# Fitting a nanobody to a DUF86 protein

The target is a bacterial DUF86 domain-containing protein, possibly a single domain of it.

Target sequence: MIAATPIRERLLEIEANARLLAELRATPVEAFVREPKVYKLAERCFQVAIECMIDVADHLIAERGWPRPESGHEALRTLGAQGVLPLSFAERIAPMAGLRNLLVHGYMAIDRRKLHSHLSRVEDFREFIRHVEAYLAASP

Its binding site consists of a short loop and neighbouring helices. The binder is a nanobody, numbered sequentially like the target, without an antibody scheme.

Starting nanobody: QVQLVESGGGLVQVGGSLRLSCVVSGSIDRLDTMGWYRQAPGKRREMVADIDRDGTTGYAGSVKGRFTISRDNAKKTSYLQMNNVKPEDTGVYYCRLWGLRLYWGQGTQVTVSS

This is the structural model for those sequences.
């Protein structure tokens, strides 16, 4: 039996940040790279959404007694290995842990054009939410 | 009502080949990622392979290079081609469908004999 309420709270936070990122995706790249209010918001939304995804993974791993991961990358891949996510999808999103690490620990300039290109990945956050919700519904 | 029906299981000699099929029946709005899992006696069910709508595949390390997953969206079917089978491939193979809900098939037995 999984205590689902903490997980669902994290999923709502992912959705809220994904919605903001979807709005920012309409910004042309040249405007995006020049406007701190835009690219800093995108940075924060990515950081929070990715952190919440990793938190959800860690919570499920702990509740199910699966082997404790050494990293956020491994945590997301574990969800694939254990069938919460398709493995193909888990492998696609696991590198987001690297982006989160850059956003948290990098005080060097982040490549804003590359950050803008990541806005195309908003659907990955929504797909993550959908898979976890389906998993929880199957595991009352 | 969505149902997943596996077929193609049976006895196969070490080094041989076998092809599993899984047909999805019923009303489903979205045919998303399809996959295969297996369970040997006394072990946890483990991922084998999956394939998304775009054809992107994932394979467990133990089967990579030997097994191939494919899909036919018009027939709502996934296939698992098992080549160069080994004794450790023995188990019940389950079809899985990701969608708004998680669906499992009933399973089909694969037994690899020496």
């Amino acid at each position: 039996m999984i205590a689902a309420t903490p997980i669902r709270e994290r999923l709502l936070e992912i959705e809220a940040n994904a919605r903001l990122l979807a709005e920012l995706r309409a910004t042309p790249v040249e405007a995006f790279v020049r406007e701190p209010k835009v690219y800093k918001l995108a940075e924060r939304c990515f950081q929070v959404a990715i952190e919440c995804m990793i938190d959800v993974a860690d919570h499920l791993i702990a509740e199910r007694g699966w082997p404790r991961p050494e990293s956020g990358h491994e945590a997301l891949r574990t969800l694939g290995a254990q069938g919460v996510l398709p493995l193909s999808f888990a492998e696609r999103i696991a590198p987001m842990a690297g982006l989160r690490n850059l956003l948290v620990h990098g005080y060097m300039a982040i490549d804003r054009r590359k950050l803008h290109s990541h806005l195309s990945r908003v659907e990955d956050f929504r797909e993550f939410i959908r898979h976890v919700e389906a998993y929880l519904a199957a595991s009352p | 009502q969505v149902q997943l029906v596996e077929s193609g299981g049976g006895l196969v000699q070490v080094g041989g080949s076998l092809r599993l099929s899984c047909v999805v029946s019923g009303s489903i709005d979205r045919l998303d990622t399809m996959g295969w899992y297996r369970q040997a006696p006394g072990k946890r069910r483990e991922m084998v392979a999956d394939i998304d709508r775009d054809g992107t595949t994932g394979y467990a390390g133990s089967v990579k290079g030997r097994f191939t997953i494919s899909r036919d969206n018009a027939k709502k079917t996934s296939y698992l081609q098992m080549n160069n089978v080994k004794p450790e491939d023995t188990g019940v193979y389950y079809c899985r469908l990701w969608g708004l809900r998680l669906y499992w098939g009933q399973g089909t037995q694969v037994t690899v004999s020496s």

The target's loop runs from G83 to P86 and leads into helical L87, S88, E91 and R92, while E127, R130, H131, A134 and A138 form a second helical patch. All structures and binding effects here are computed, not measured. Every replacement is in the binder, and each variant is built on and compared with the reference, the best design so far.

## CDR2 and CDR3 at the target's loop

Problem: What does D50N/G58S do to the predicted strength of the complex?

Solution: It weakens it greatly. In CDR2, D50 rests against target P86 and L87 and hydrogen-bonds to S88 and the L87 and S88 backbone, while G58 grazes S88. The variant has no reliable pose. Losing the carboxylate may matter, but the two replacements cannot be separated here.

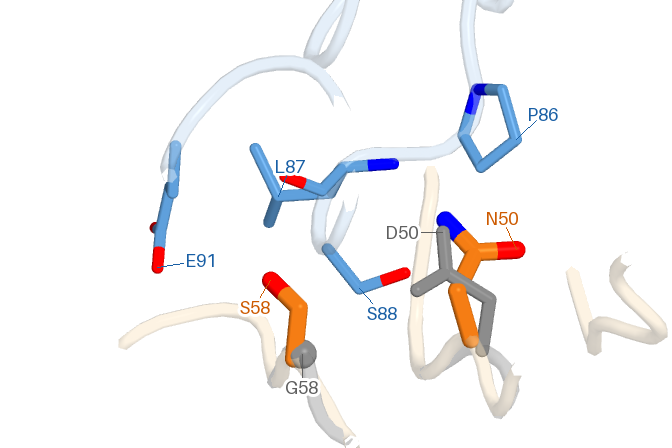
D50N/G58S overlaid on the reference pose near target P86, L87, S88 and E91, with old side chains gray, new ones orange and target residues blue. The close-ups each come from a single predicted structure, whose polar contacts are dashed; the description keeps to bonds found in a majority of the models.

Problem: Would D50F likely compromise the binder's hold on the target?

Solution: Yes, severely, in the prediction. A phenyl ring cannot take over aspartate's hydrogen bonds to target L87 and S88, which plausibly explains why no convincing complex forms.

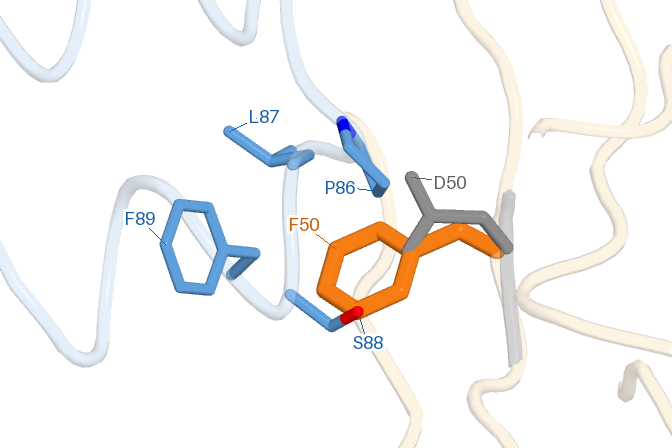
D50F overlaid on the reference pose beside target P86, L87, S88 and F89.

Problem: Is W98F a predicted gain, a loss or neutral for binding?

Solution: A gain, and it becomes the reference. Both aromatic side chains at this CDR3 position lie against target L85, P86 and H131. The smaller ring may fit more comfortably, though the unchanged contacts do not show why.

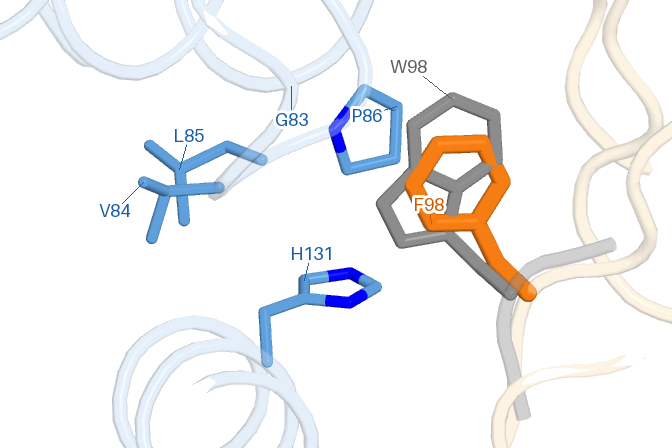
W98F beside target G83, V84, L85, P86 and H131.

## The flanking helices and P86

Problem: Does L100D/L102G favour or disfavour modelled binding?

Solution: It strongly disfavours it. In CDR3, D100 brushes target R130 and A134 just as leucine does, but G102 gives up L102's packing on A138. Binder D32 also ends up near the like-charged target E127. Lost nonpolar contact and added repulsion may both contribute, and neither replacement can be blamed alone.

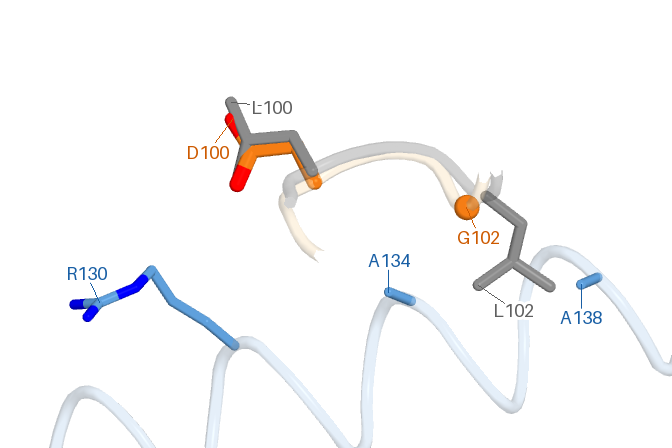
L100D/L102G with target R130, A134 and A138.

Problem: If the reference acquires G58S, which way does predicted binding move?

Solution: Sharply downward. G58 lightly touches target L87, S88 and E91, and with serine the pose becomes uncertain. Even a small side chain seems hard to accommodate in this reference.

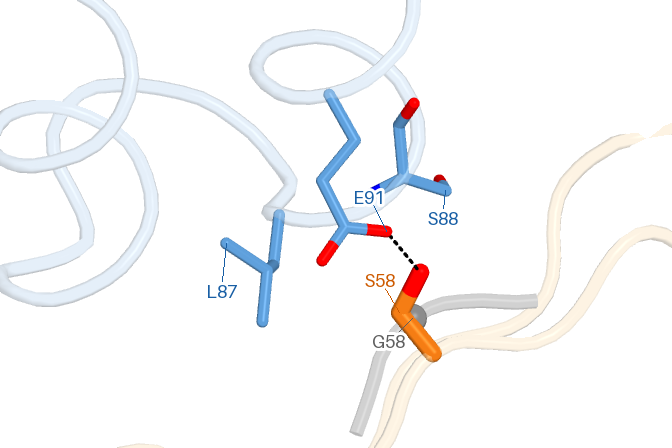
G58S near target L87, S88 and E91.

Problem: What does T33F do to the computed strength of the complex?

Solution: It weakens it greatly. T33 in CDR1 sits against target P86, whereas the variant finds no dependable pose. The ring is probably too large for the space.

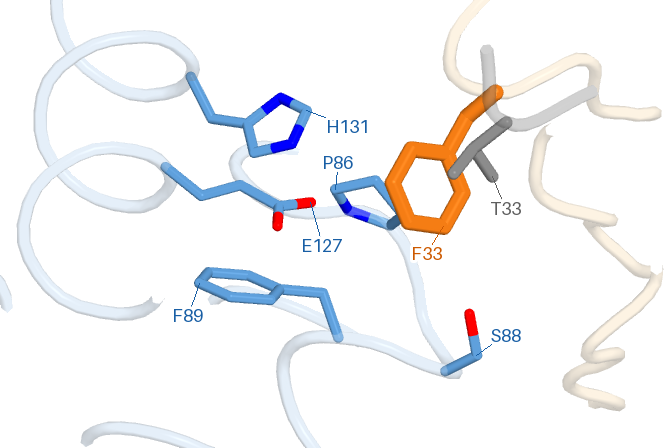
T33F among target P86, S88, F89, E127 and H131.

Problem: Would Y59L likely loosen the binder's hold?

Solution: Unlikely; the predicted hold stays about the same, and the reference is kept. Tyrosine and leucine at this CDR2 position both only skim target L87, so little seems to depend on the choice.

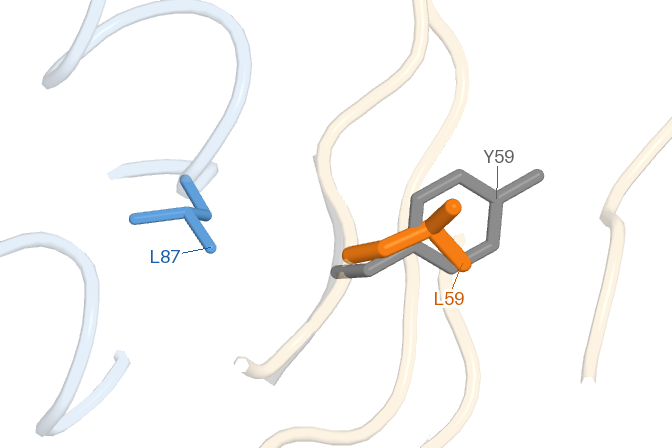
Y59L next to target L87.

## The centre of the site and its rim

Problem: Does D50S count as a gain, a loss or neutral in the model?

Solution: A large loss, with no trustworthy pose. Serine can hydrogen-bond, but it is shorter and uncharged, and probably cannot reproduce aspartate's network with target L87 and S88.

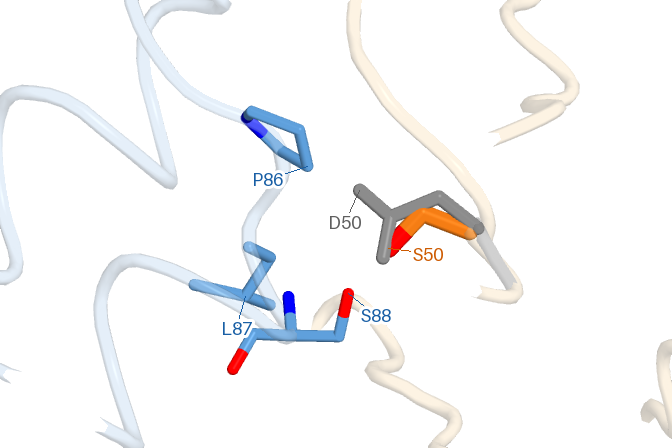
D50S overlaid on the reference pose by target P86, L87 and S88.

Problem: Does G58E/L100Y favour or disfavour predicted binding?

Solution: It disfavours it heavily. Two marginal contacts, G58 near target L87, S88 and E91 and L100 near R130 and A134, give way to an unresolved pose. Glutamate could repel E91 and tyrosine could crowd the helix, but their separate effects are unknown.

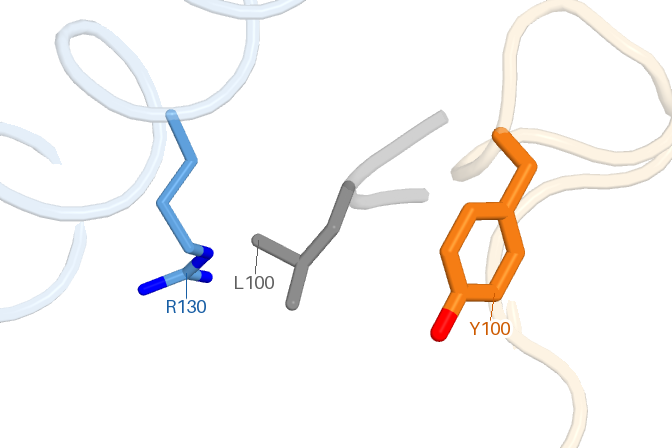
L100Y overlaid on the reference pose near target R130.

Problem: With T33S/D50Q added, where does computed binding go?

Solution: Far downward, and the binder cannot be placed reliably. The pair alters both T33's contact with target P86 and D50's hydrogen bonds. Given the other results at binder position 50, D50Q could suffice, so this says little about T33S.

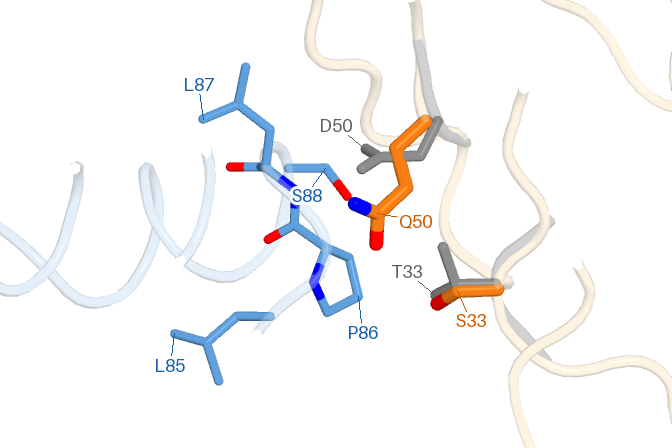
T33S/D50Q overlaid on the reference pose beside target L85, P86, L87 and S88.

Problem: How does R30P/L102E affect the modelled strength of the complex?

Solution: It weakens it greatly, leaving no credible pose. R30 in CDR1 has no lasting target contact in this reference, while L102 leans on target A138. Glutamate suits that nonpolar spot poorly, though proline could equally distort CDR1.

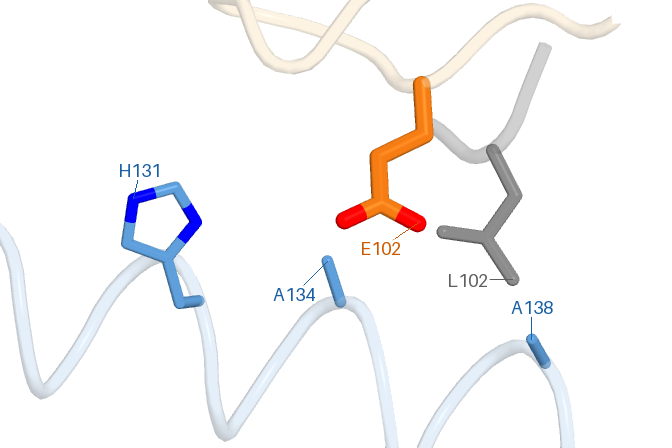
L102E near target H131, A134 and A138.

Problem: Is R96N likely to compromise the hold on the target?

Solution: Yes, the predicted hold suffers badly and the pose becomes doubtful. R96 in CDR3 hydrogen-bonds to the backbone of target G83, and asparagine is probably too short to reach it.

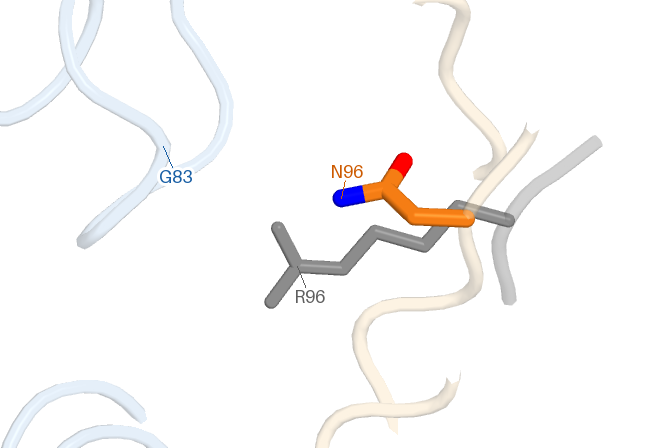
R96N with target G83.

## CDR1 and CDR2 around P86 to R92

Problem: Should R53S/D54R be labelled a predicted gain, a loss or neutral?

Solution: A gain, and both replacements are carried forward. Neither original CDR2 residue holds steady contact with the target, nor does S53. R54 comes near target R92, a like charge, so the contacts do not explain the improvement, and neither replacement earns the credit alone.

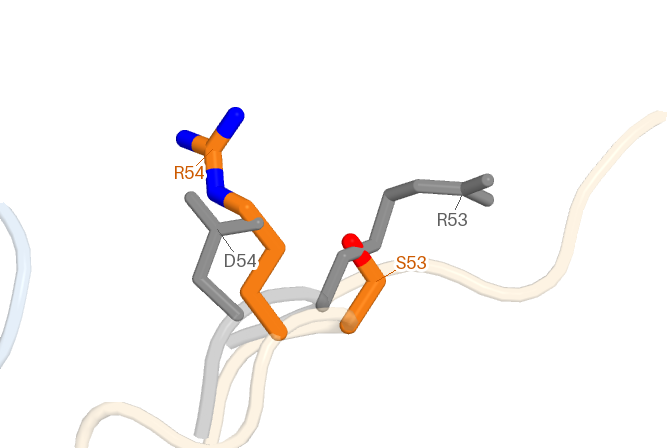
R53S/D54R, with no target residue close enough to be drawn.

Problem: Is modelled binding favoured or disfavoured by T33I?

Solution: Strongly disfavoured. Threonine's packing on target P86 gives way to an uncertain pose. Isoleucine is only modestly larger, which suggests very little spare room.

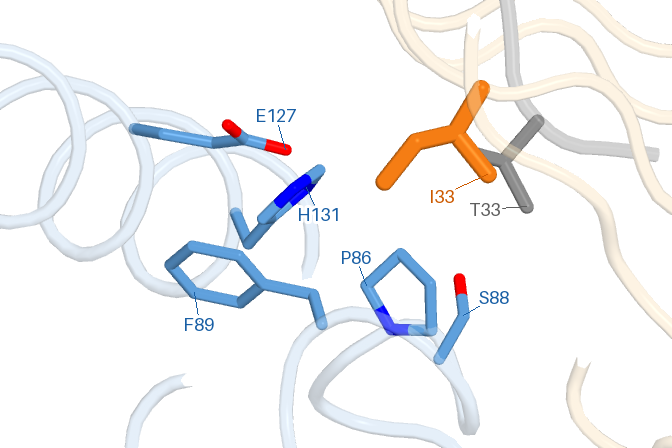
T33I among target P86, S88, F89, E127 and H131.

Problem: Suppose the reference acquires G58S/L102V. Which way does predicted binding move?

Solution: Upward, and this variant becomes the reference. Where glycine only grazes target L87 and S88, S58 packs against both and hydrogen-bonds to the S88 backbone and E91. V102 keeps leucine's contacts with target A134 and A138. The new bonds look useful, yet G58S alone fares badly on an earlier reference. Its effect may depend on L102V or R53S/D54R, and it cannot be credited separately.

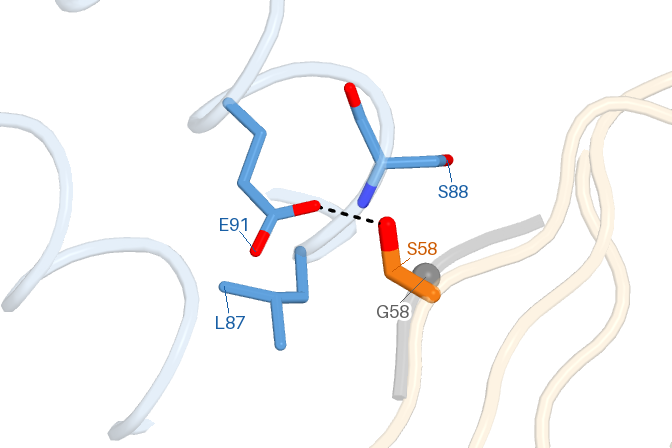
G58S beside target L87, S88 and E91.

Problem: What does T33A do to the predicted strength of the complex?

Solution: It strengthens it and is kept. Alanine still touches target P86. Nearby, binder R30 now packs against target R130, and binder D32 packs against E127 and regains the salt bridge to R130 seen in the starting design. The smaller side chain may let CDR1 settle closer, consistent with the losses from phenylalanine and isoleucine.

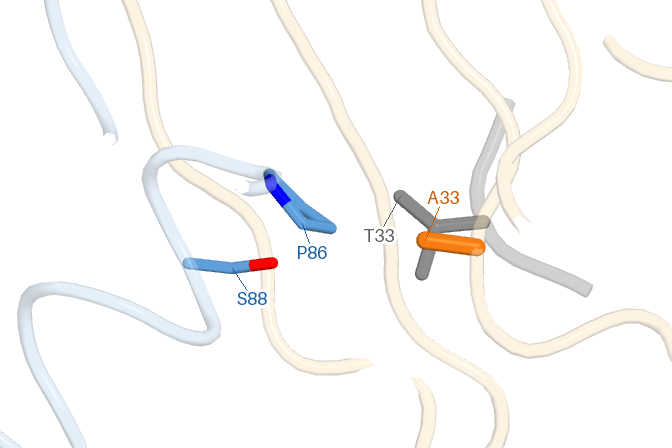
T33A next to target P86 and S88.

Problem: Would D50Q be expected to compromise the binder's hold?

Solution: Yes, severely, and no reliable pose emerges. Glutamine is longer and neutral, and presumably mismatches the hydrogen bonds that aspartate makes to target L87 and S88. The reference stands.

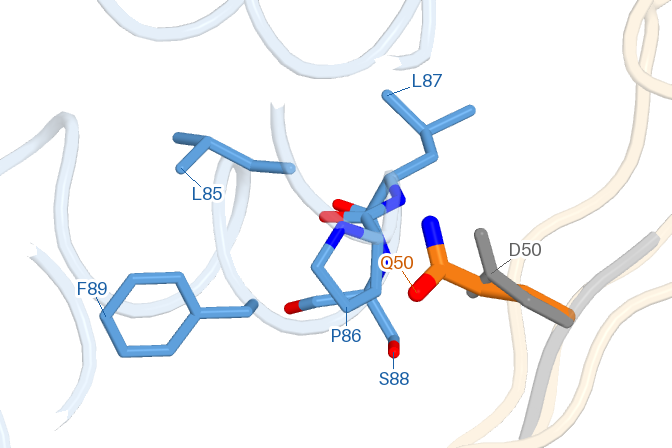
D50Q overlaid on the reference pose by target L85, P86, L87, S88 and F89.

## The whole interface

The best design carries T33A/R53S/D54R/G58S/W98F/L102V. It is predicted to bind far better than the starting nanobody, with a confidently modelled interface.

Final nanobody: QVQLVESGGGLVQVGGSLRLSCVVSGSIDRLDAMGWYRQAPGKRREMVADIDSRGTTSYAGSVKGRFTISRDNAKKTSYLQMNNVKPEDTGVYYCRLFGLRVYWGQGTQVTVSS

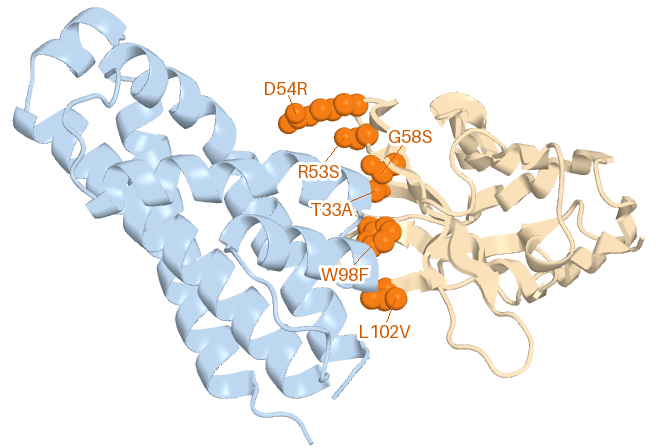
The final complex, with the target pale blue, the binder pale orange and side chains that differ from the start as orange spheres.

The predictions favour a binder anchored on the target's G83 to S88 stretch by D50 and R96, whose hydrogen bonds appear to need the right length and chemistry. Around target P86, they favour a small side chain at binder position 33 and phenylalanine over tryptophan at 98. Framework Y37 and M47 cover target G83 and L87, and binder D32 and D52 form salt bridges with target R130 and R92, though none of these four binder positions is varied.

At the edges, the favoured designs keep leucine at binder position 100 and a nonpolar leucine or valine at 102, facing target A134 and A138. Binder S58 can bond to target E91, but it appears in an improved design only alongside S53, R54 and V102. The predictions argue against replacing D50, shortening R96 or adding bulk at 33. They also argue, less firmly because those replacements come in pairs, against acidic residues at 58, 100 and 102.